User: The target is a UPF0033 domain-containing protein from Poribacteria bacterium.

Target sequence: MRIKQEEEEESRRKTRRSRPARKPKVVKETKPVEEIVDSLDLKGVACPFNYVQAKVRLETMDIGQLLEVTIDDGEPIENVPKSLTNDGHEIVDTKKVGKHYRLTVRKGE

Starting antibody Fv: VH: EVQLVESGGGLVKPGGSLKLSCAASGFTISDYFMSWVRQTPEKRLEWVAMISQSGGSTYYPDSVKGRFTISRDNAKNTLYLQMSSLRSEDTAMYYCARFEILGTQDYWGQGTLVTVSA VL: DIQMTQSPASQSASLGESVTITCLASQTIRTALAWYQQKPGKSPQLLIYAANKLVDGVPSRFSGSGSGTKFSFKISSLQAEDFVSYYCQQLLQPPLTFGGGTKLEIK

Structure prediction before any mutation:
């Protein structure tokens, strides 16, 4: 499965409007926390559509957040982790659960 | 300079068989999922098959499952659609298309006409 | 199966006007939606992917929006070459269903 890179290039080049200084929010000191913000059950979802669902969810997440994704053995486990890594995300854990796999994916830049 | 050229369409009687070919140039077919999409005389677009890069996985809607077989010969840079047990409702222009996930079917051929008529 | 209901089936408009075409999905497809243009006698051409991403080289008067179940495709400042047919397609899961199409005709 080969992913067209046009969307990623355009997103990186999307103009960031530099706004005049605003009153900063009072923010407590926080360190980035790796948290699982959602879990996608993609058992039975064929390639490449399992990847599509994961990608569109990841696009709404903050960098460093974690997404759990459950996929089937076979083409899904062979292709989905590779495709997500090619997008710049990180597969931080892979567990075999019965006849399927649970991935933990860190949103990358 | 990506090109996809379908061939093998024609007139066939109900219950007959036909094999379509799609010759690709300007890119390496083995890097992509490939698909067949048909357009009926009423201008409806219907996806009818998809195949993984290696050919290890194939996908069909219920309307053609068991009657149509998508295949590829990566060494010849060519995609195929074997159609059997053809019905009048299979009459359509058949396009092959490169399937780019977020770009969808980003390149299409010009089509080959299949007419199923008694 | 995910049903895609595209409206209107046909639309008349004048040069320079704007038009909006809508696709409704029977269940959420998140942003997995594409828009195609088809000129008479030609195969469809991809204009927009991922609901709102414009293919390089497509004029900026074309735009897409929406997520979930409701999606819109807009052409601003219609040009003569825009009076052709348009289709949406959902790509979240098989079968990869298309909308029924919209034929855009010049008044």
């Amino acid at each position: 499965m080969r992913i067209k890179q046009e969307e990623e290039e355009e997103s990186r080049r999307k103009t960031r409007r530099s706004r005049p200084a605003r009153k900063p929010k009072v923010v407590k000191e926080t360190k980035p926390v790796e948290e699982i913000v959602d879990s996608l059950d993609l058992k039975g979802v064929a390639c490449p559509f399992n990847y599509v669902q994961a990608k569109v969810r990841l696009e709404t997440m903050d960098i460093g957040q974690l997404l759990e994704v459950t996929i089937d053995d076979g083409e899904p486990i062979e292709n989905v982790p590779k495709s997500l890594t090619n997008d710049g995300h990180e597969i931080v854990d892979t567990k075999k659960v019965g006849k399927h796999y649970r991935l933990t994916v860190r949103k990358g830049e | 300079e990506v090109q996809l050229v379908e061939s093998g369409g024609g007139l066939v009687k109900p219950g007959g068989s036909l094999k379509l070919s799609c010759a690709a140039s300007g890119f390496t077919i083995s890097d992509y999922f490939m698909s067949w999409v048909r357009q009926t005389p009423e201008k409806r677009l219907e996806w009818v098959a998809m195949i993984s890069q290696s050919g290890g996985s194939t996908y069909y809607p219920d309307s053609v499952k068991g009657r149509f077989t998508i295949s590829r010969d990566n060494a010849k840079n060519t995609l195929y659609l074997q159609m059997s047990s053809l019905r009048s409702e299979d009459t359509a222009m058949y396009y092959c298309a490169r399937f780019e996930i977020l770009g969808t079917q980003d390149y299409w051929g010009q089509g080959t006409l299949v007419t199923v008529s008694a | 199966d995910i049903q895609m209901t595209q409206s209107p089936a046909s639309q008349s408009a004048s040069l320079g006007e704007s038009v909006t075409i809508t696709c409704l999905a029977s269940q959420t497809i998140r942003t997995a939606l594409a828009w195609y243009q088809q000129k008479p006698g030609k195969s469809p051409q991809l204009l927009i992917y991922a609901a709102n991403k414009l293919v390089d080289g497509v004029p900026s008067r074309f735009s897409g929006s929406g997520s979930g179940t409701k999606f819109s495709f807009k052409i601003s400042s219609l040009q003569a070459e825009d009076f052709v047919s348009y289709y949406c397609q959902q790509l979240l899961q098989p079968p990869l269903t298309f909308g029924g199409g919209t034929k855009l005709e010049i008044k």

Model: All structures and binding effects discussed here are inferred by computation, not observed in experiments.

User: Numbering runs sequentially along each chain, with H: and L: marking the antibody and target residues unprefixed. What does H:F33M/H:Y107Q do? H:Phe33 in CDR-H1 rests against Met1 and Pro48, while H:Tyr107 in CDR-H3 has no lasting contact.

Model: This variant is predicted to bind worse, so the starting design remains the template. It cannot be placed reliably on the target. Losing the ring beside Pro48 may matter, but the mutations are not separated.

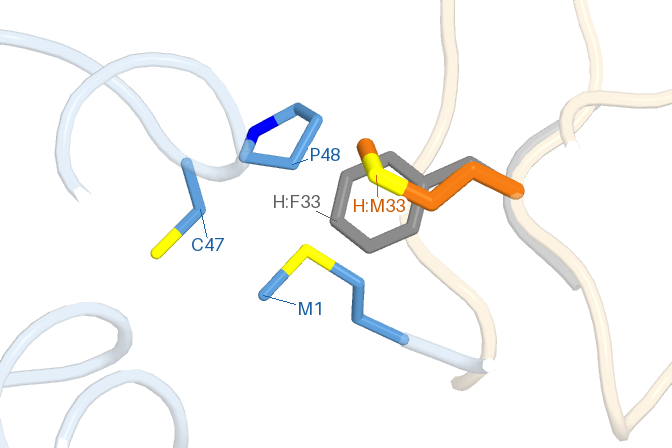
H:F33M, laid onto the earlier pose near Met1, Cys47 and Pro48, with the old side chain gray, the new one orange and target residues blue. Each close-up shows one of several predicted models, with close polar atoms joined by dashes; the discussion ignores those that don't recur across predictions.

User: What about L:A50R? L:Ala50 in CDR-L2 makes no regular contact.

Model: It comes out ahead in the prediction and becomes the template. L:Arg50 lies against Lys55 and Glu59, forming a salt bridge with the latter. L:Thr31 also gains a hydrogen bond to Glu59, and L:Arg30 reaches Arg57. These additions plausibly outweigh the positive charge of nearby Lys55.

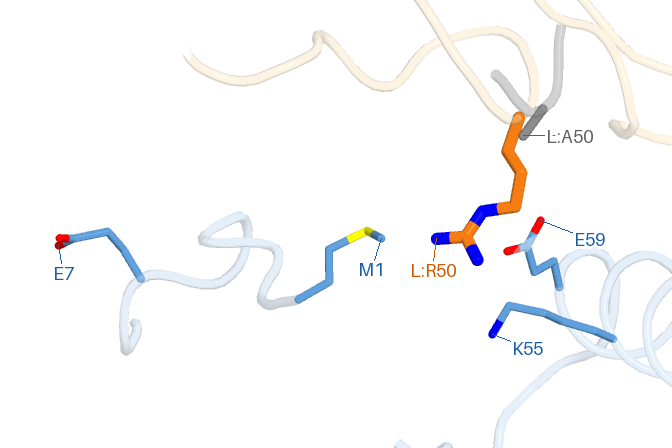
L:A50R with Met1, Glu7, Lys55 and Glu59.

User: And L:Y49H/L:R50G? Framework residue L:Tyr49 has no stable contact, while L:Arg50 touches Lys55 and Glu59.

Model: The pair ranks about level, and the template stays. Neither new residue engages the target, so the contacts don't explain the tie. It cautions against treating the salt bridge as essential.

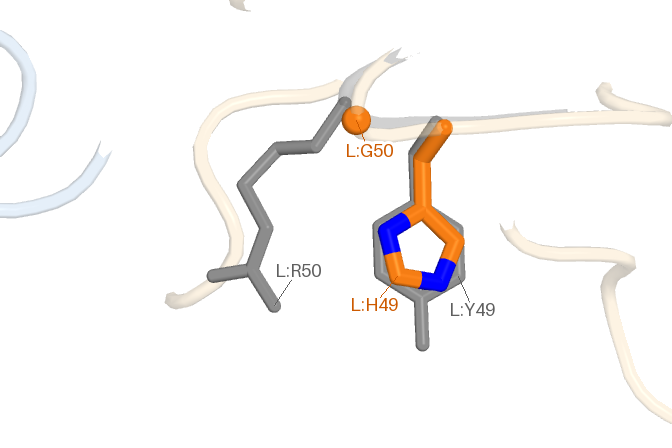
L:Y49H/L:R50G, with the old binder laid onto the new pose and no target residue close enough to draw.

User: How does H:G55S/H:L102F fare? H:Gly55 in CDR-H2 makes no consistent contact, and H:Leu102 in CDR-H3 leans on Lys55.

Model: This is a predicted gain, and both mutations carry forward. H:Phe102 spreads across Val52, Lys55 and Val56, while H:Ser55 stays unengaged. A broad ring should suit this largely nonpolar stretch of helix, although neither mutation is tested alone.

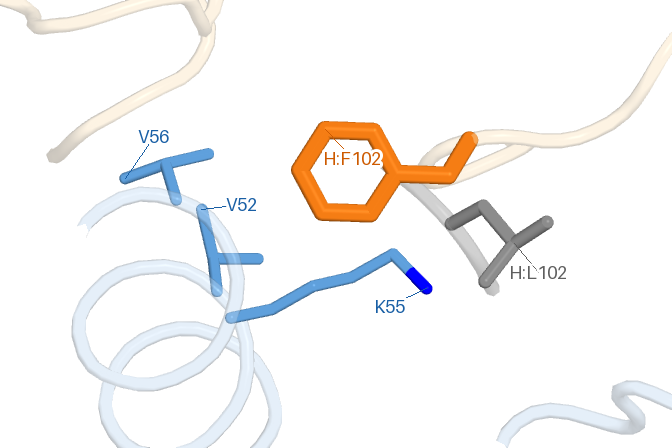
H:L102F with Val52, Lys55 and Val56, the old binder laid onto the new pose.

User: What happens with H:F33Y? In the template, H:Phe33 sits against Cys47 and Pro48.

Model: The prediction is essentially unchanged, so H:Phe33 stays. Tyrosine keeps the same partners. The pose moves, letting H:Tyr107 hydrogen-bond to the Met1 backbone and L:Tyr49 meet Ile3, without net benefit. Either ring seems to serve.

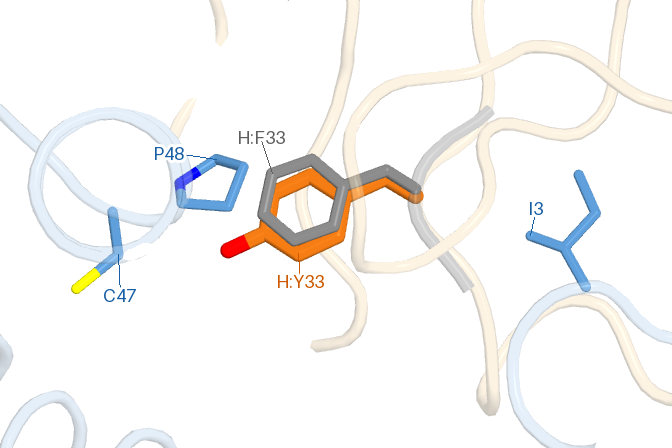
H:F33Y with Ile3, Cys47 and Pro48.

User: What about H:S57L in CDR-H2, where the serine only grazes Ala46?

Model: It outperforms the template in silico and replaces it. The binder shifts, and H:Leu57 settles against Ala46 and Cys47. Leucine probably covers these small, nonpolar loop residues better than a short, polar serine can.

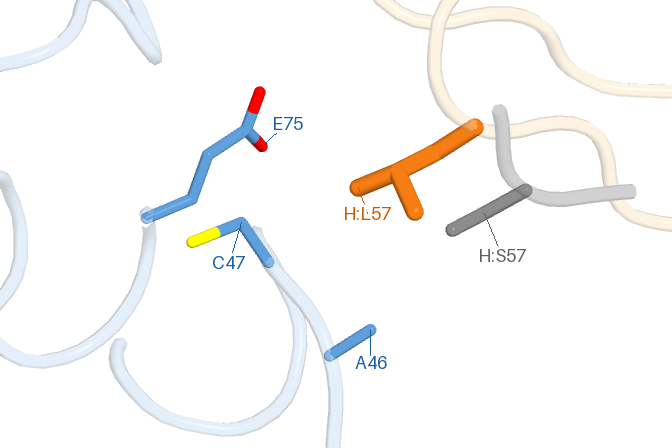
H:S57L with Ala46, Cys47 and Glu75.

User: And L:Q93N? L:Gln93 in CDR-L3 brushes Phe49 and Gln53.

Model: That is a large predicted loss, and glutamine stays. In an altered pose, L:Asn93 only skims Val45, Phe49 and Gln53. These faint contacts don't account for so steep a drop.

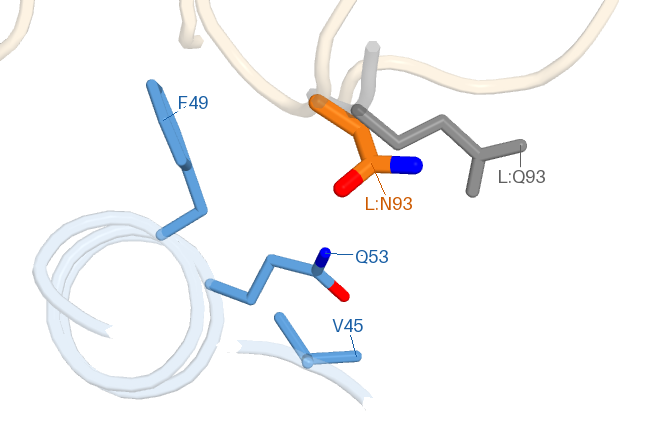
L:Q93N with Val45, Phe49 and Gln53.

User: What does H:F99Y do? H:Phe99 in CDR-H3 lightly touches Pro48 and Phe49.

Model: The variant ranks better and is the new template. The pose adjusts, and H:Tyr99 makes firmer contact with Pro48. Aromatic rings pair well with proline, and the gain may reflect better seating, since no hydrogen bond to the target appears for the added hydroxyl.

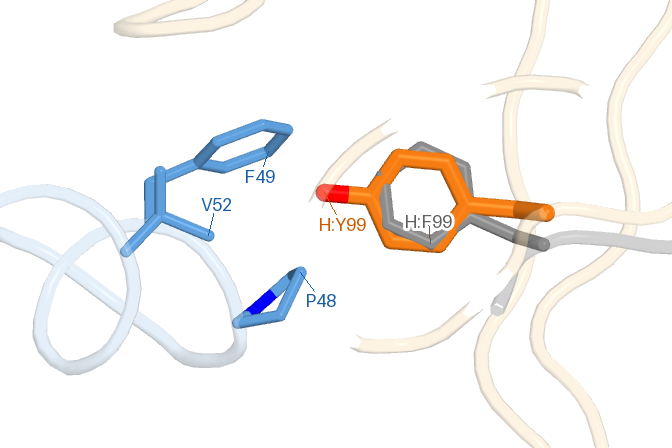
H:F99Y with Pro48, Phe49 and Val52.

User: How does L:Q93N behave on this template? L:Gln93 still sits at the fringe of Phe49 and Gln53.

Model: It comes out behind in the prediction and is dropped. The pose changes and L:Asn93 hydrogen-bonds to Gln53, so a new bond alone does not guarantee improvement. Both backgrounds favor glutamine, perhaps because the shorter side chain changes how the loop sits.

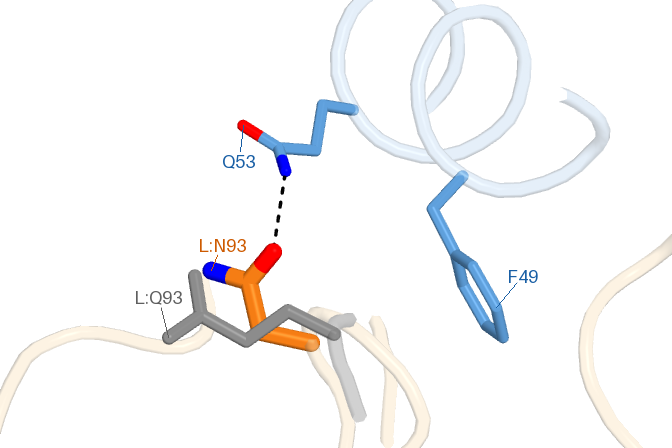
L:Q93N with Phe49 and Gln53.

User: What about L:K53H? L:Lys53 in CDR-L2 has only a glancing contact with Glu59.

Model: It is a tie in silico, so lysine remains. Histidine is just as peripheral, suggesting that this position contributes little. A shifted pose brings H:Met50 against Pro48 and H:Phe102 against Tyr51, to no overall advantage.

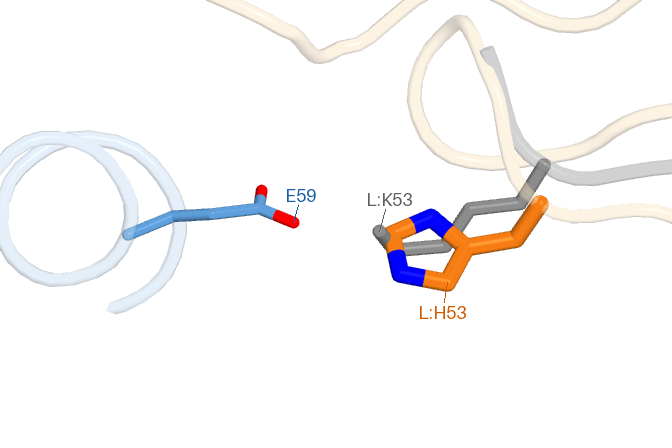
L:K53H with Glu59.

User: And H:Y99I, replacing the tyrosine that lies against Pro48?

Model: The variant is predicted to bind far worse, and H:Tyr99 is kept. No dependable pose emerges. Isoleucine is hydrophobic but shorter and branched near the backbone, so it probably cannot replace the flat face that tyrosine or phenylalanine offers.

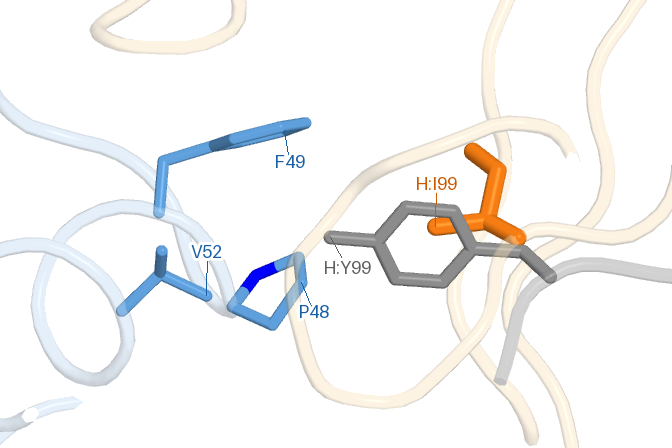
H:Y99I with Pro48, Phe49 and Val52.

User: What does H:Y32H change? H:Tyr32 in CDR-H1 has no persistent target contact here.

Model: It ranks about the same, leaving the template in place. H:His32 also stays clear of the target, which fits the neutral result, although H:Met50 picks up Pro48.

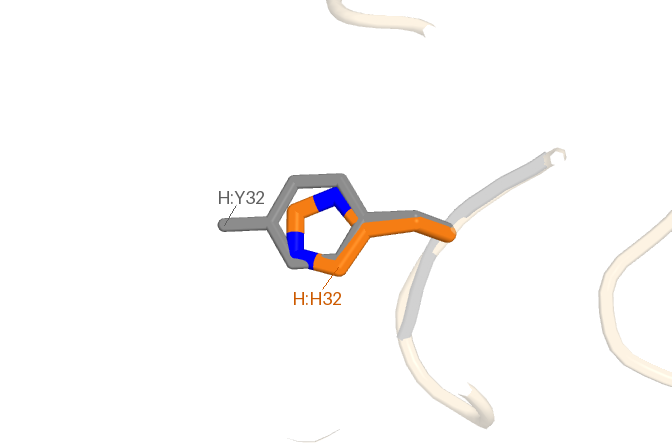
H:Y32H, with the old binder laid onto the new pose and no target residue near enough to show.

User: How about H:I101P/L:L92F? H:Ile101 in CDR-H3 contacts Tyr51, and L:Leu92 in CDR-L3 contacts Gln53.

Model: There is no clear predicted difference, and neither is adopted. H:Pro101 retains only a light touch on Tyr51. L:Phe92 lies against Gln53 and Val56, and its backbone hydrogen-bonds to Gln53. A loss on one chain may offset a gain on the other, or both may be neutral.

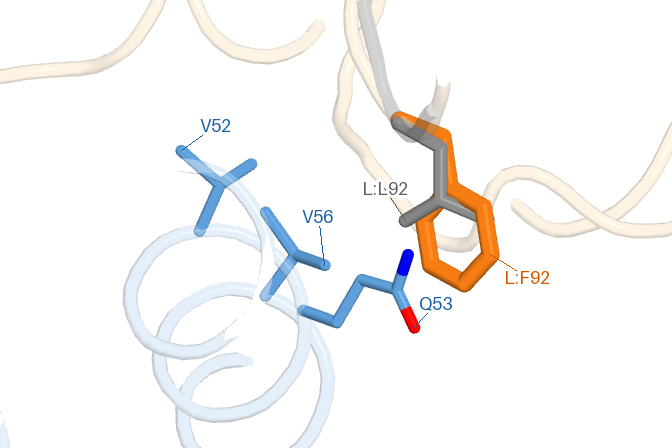
L:L92F with Val52, Gln53 and Val56.

User: And L:L91Y? L:Leu91 in CDR-L3 just reaches Phe49 and Val52.

Model: It underperforms by a wide margin in silico, so leucine stays. L:Tyr91 presses against Val52 but no longer touches Phe49. The bulkier, more polar side chain may fit poorly between the neighboring loops and the target helix.

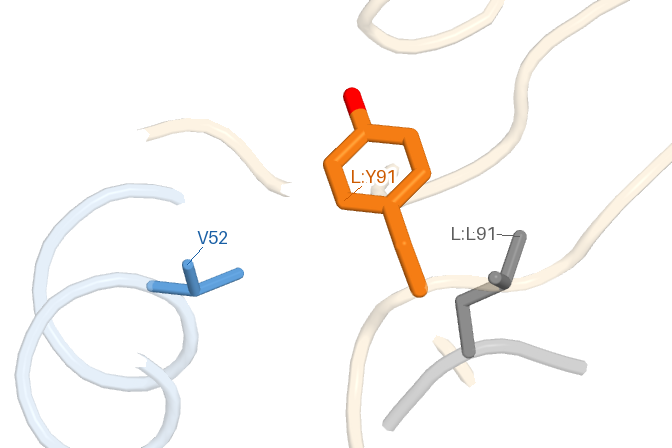
L:L91Y with Val52.

User: What happens with H:L57M, where the leucine covers Ala46 and Cys47?

Model: The variant comes out far behind in the prediction and is set aside. H:Met57 keeps Cys47 but loses Ala46, and H:Phe33 loses its own contact with Cys47. Leucine's branched shape seems to fit this loop better than either flexible methionine or small serine.

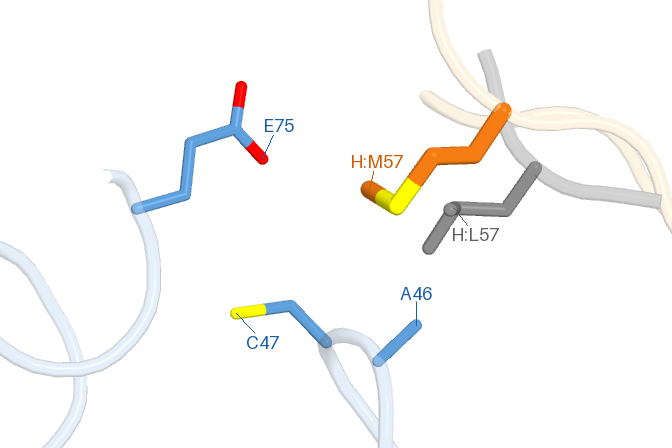
H:L57M with Ala46, Cys47 and Glu75.

User: What about H:I101L/L:R30N? H:Ile101 rests on Tyr51. L:Arg30 in CDR-L1 forms a salt bridge with Asp38 and lies against Val56 and the likewise positive Arg57.

Model: The pair is predicted to bind better and becomes the template. H:Leu101 lightly touches Pro48, Tyr51 and Val52. L:Asn30 keeps Val56 and Arg57, giving up both the salt bridge and the like-charge pairing. L:Ala32 now meets Val56, and the L:Leu92 backbone hydrogen-bonds to Gln53. Relieved repulsion may let the light chain sit more snugly, but neither mutation can be credited alone.

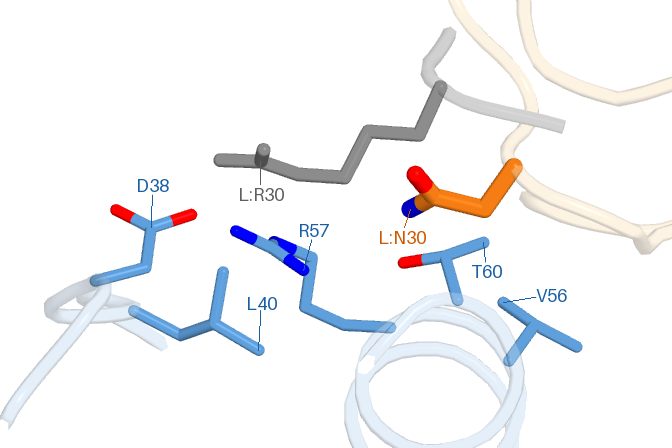
L:R30N with Asp38, Leu40, Val56, Arg57 and Thr60.

User: Which design is best overall?

Model: That last variant, which ranks far better than the start and has a confidently predicted interface. It carries H:G55S/H:S57L/H:F99Y/H:I101L/H:L102F and L:R30N/L:A50R.

Final sequences: VH: EVQLVESGGGLVKPGGSLKLSCAASGFTISDYFMSWVRQTPEKRLEWVAMISQSSGLTYYPDSVKGRFTISRDNAKNTLYLQMSSLRSEDTAMYYCARYELFGTQDYWGQGTLVTVSA VL: DIQMTQSPASQSASLGESVTITCLASQTINTALAWYQQKPGKSPQLLIYRANKLVDGVPSRFSGSGSGTKFSFKISSLQAEDFVSYYCQQLLQPPLTFGGGTKLEIK

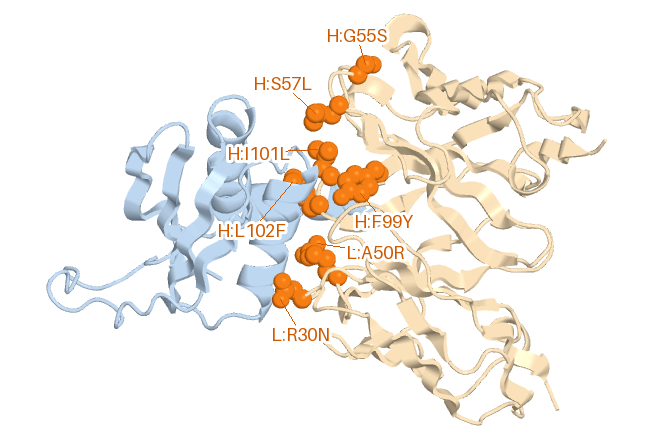
The final complex, with the target pale blue, the binder pale orange and side chains that differ from the start as orange spheres.

User: What does this target want from a binder?

Model: The predictions favor close, mostly nonpolar coverage from Ala46 to Phe49. That means H:Leu57 on Ala46 and Cys47, an aromatic ring at H:33 over Cys47 and Pro48, and H:Tyr99 against Pro48. H:Met50, H:Tyr59, L:Pro94 and L:Leu96 surround Phe49, with H:Tyr59 also hydrogen-bonding to the Cys47 backbone, though those positions are never varied.

Along the helix, the favored design has L:Leu92 at Gln53, small L:Ala32 at Val56, and neutral L:Asn30 beside Val56 and Arg57. Glu59 takes a hydrogen bond from L:Thr31 and a salt bridge from L:Arg50, which helps relative to alanine but may be dispensable. Elsewhere, H:Asp31 pairs with Lys4, which H:Tyr32 also touches. H:Phe102 arrives in a predicted gain but is not among the final steady contacts.

The predictions argue most clearly against isoleucine at H:99, methionine at H:57, tyrosine at L:91 and asparagine at L:93, and more tentatively against a positive charge at L:30. Here, side-chain shape appears to count for more than simply adding bulk or another hydrogen bond.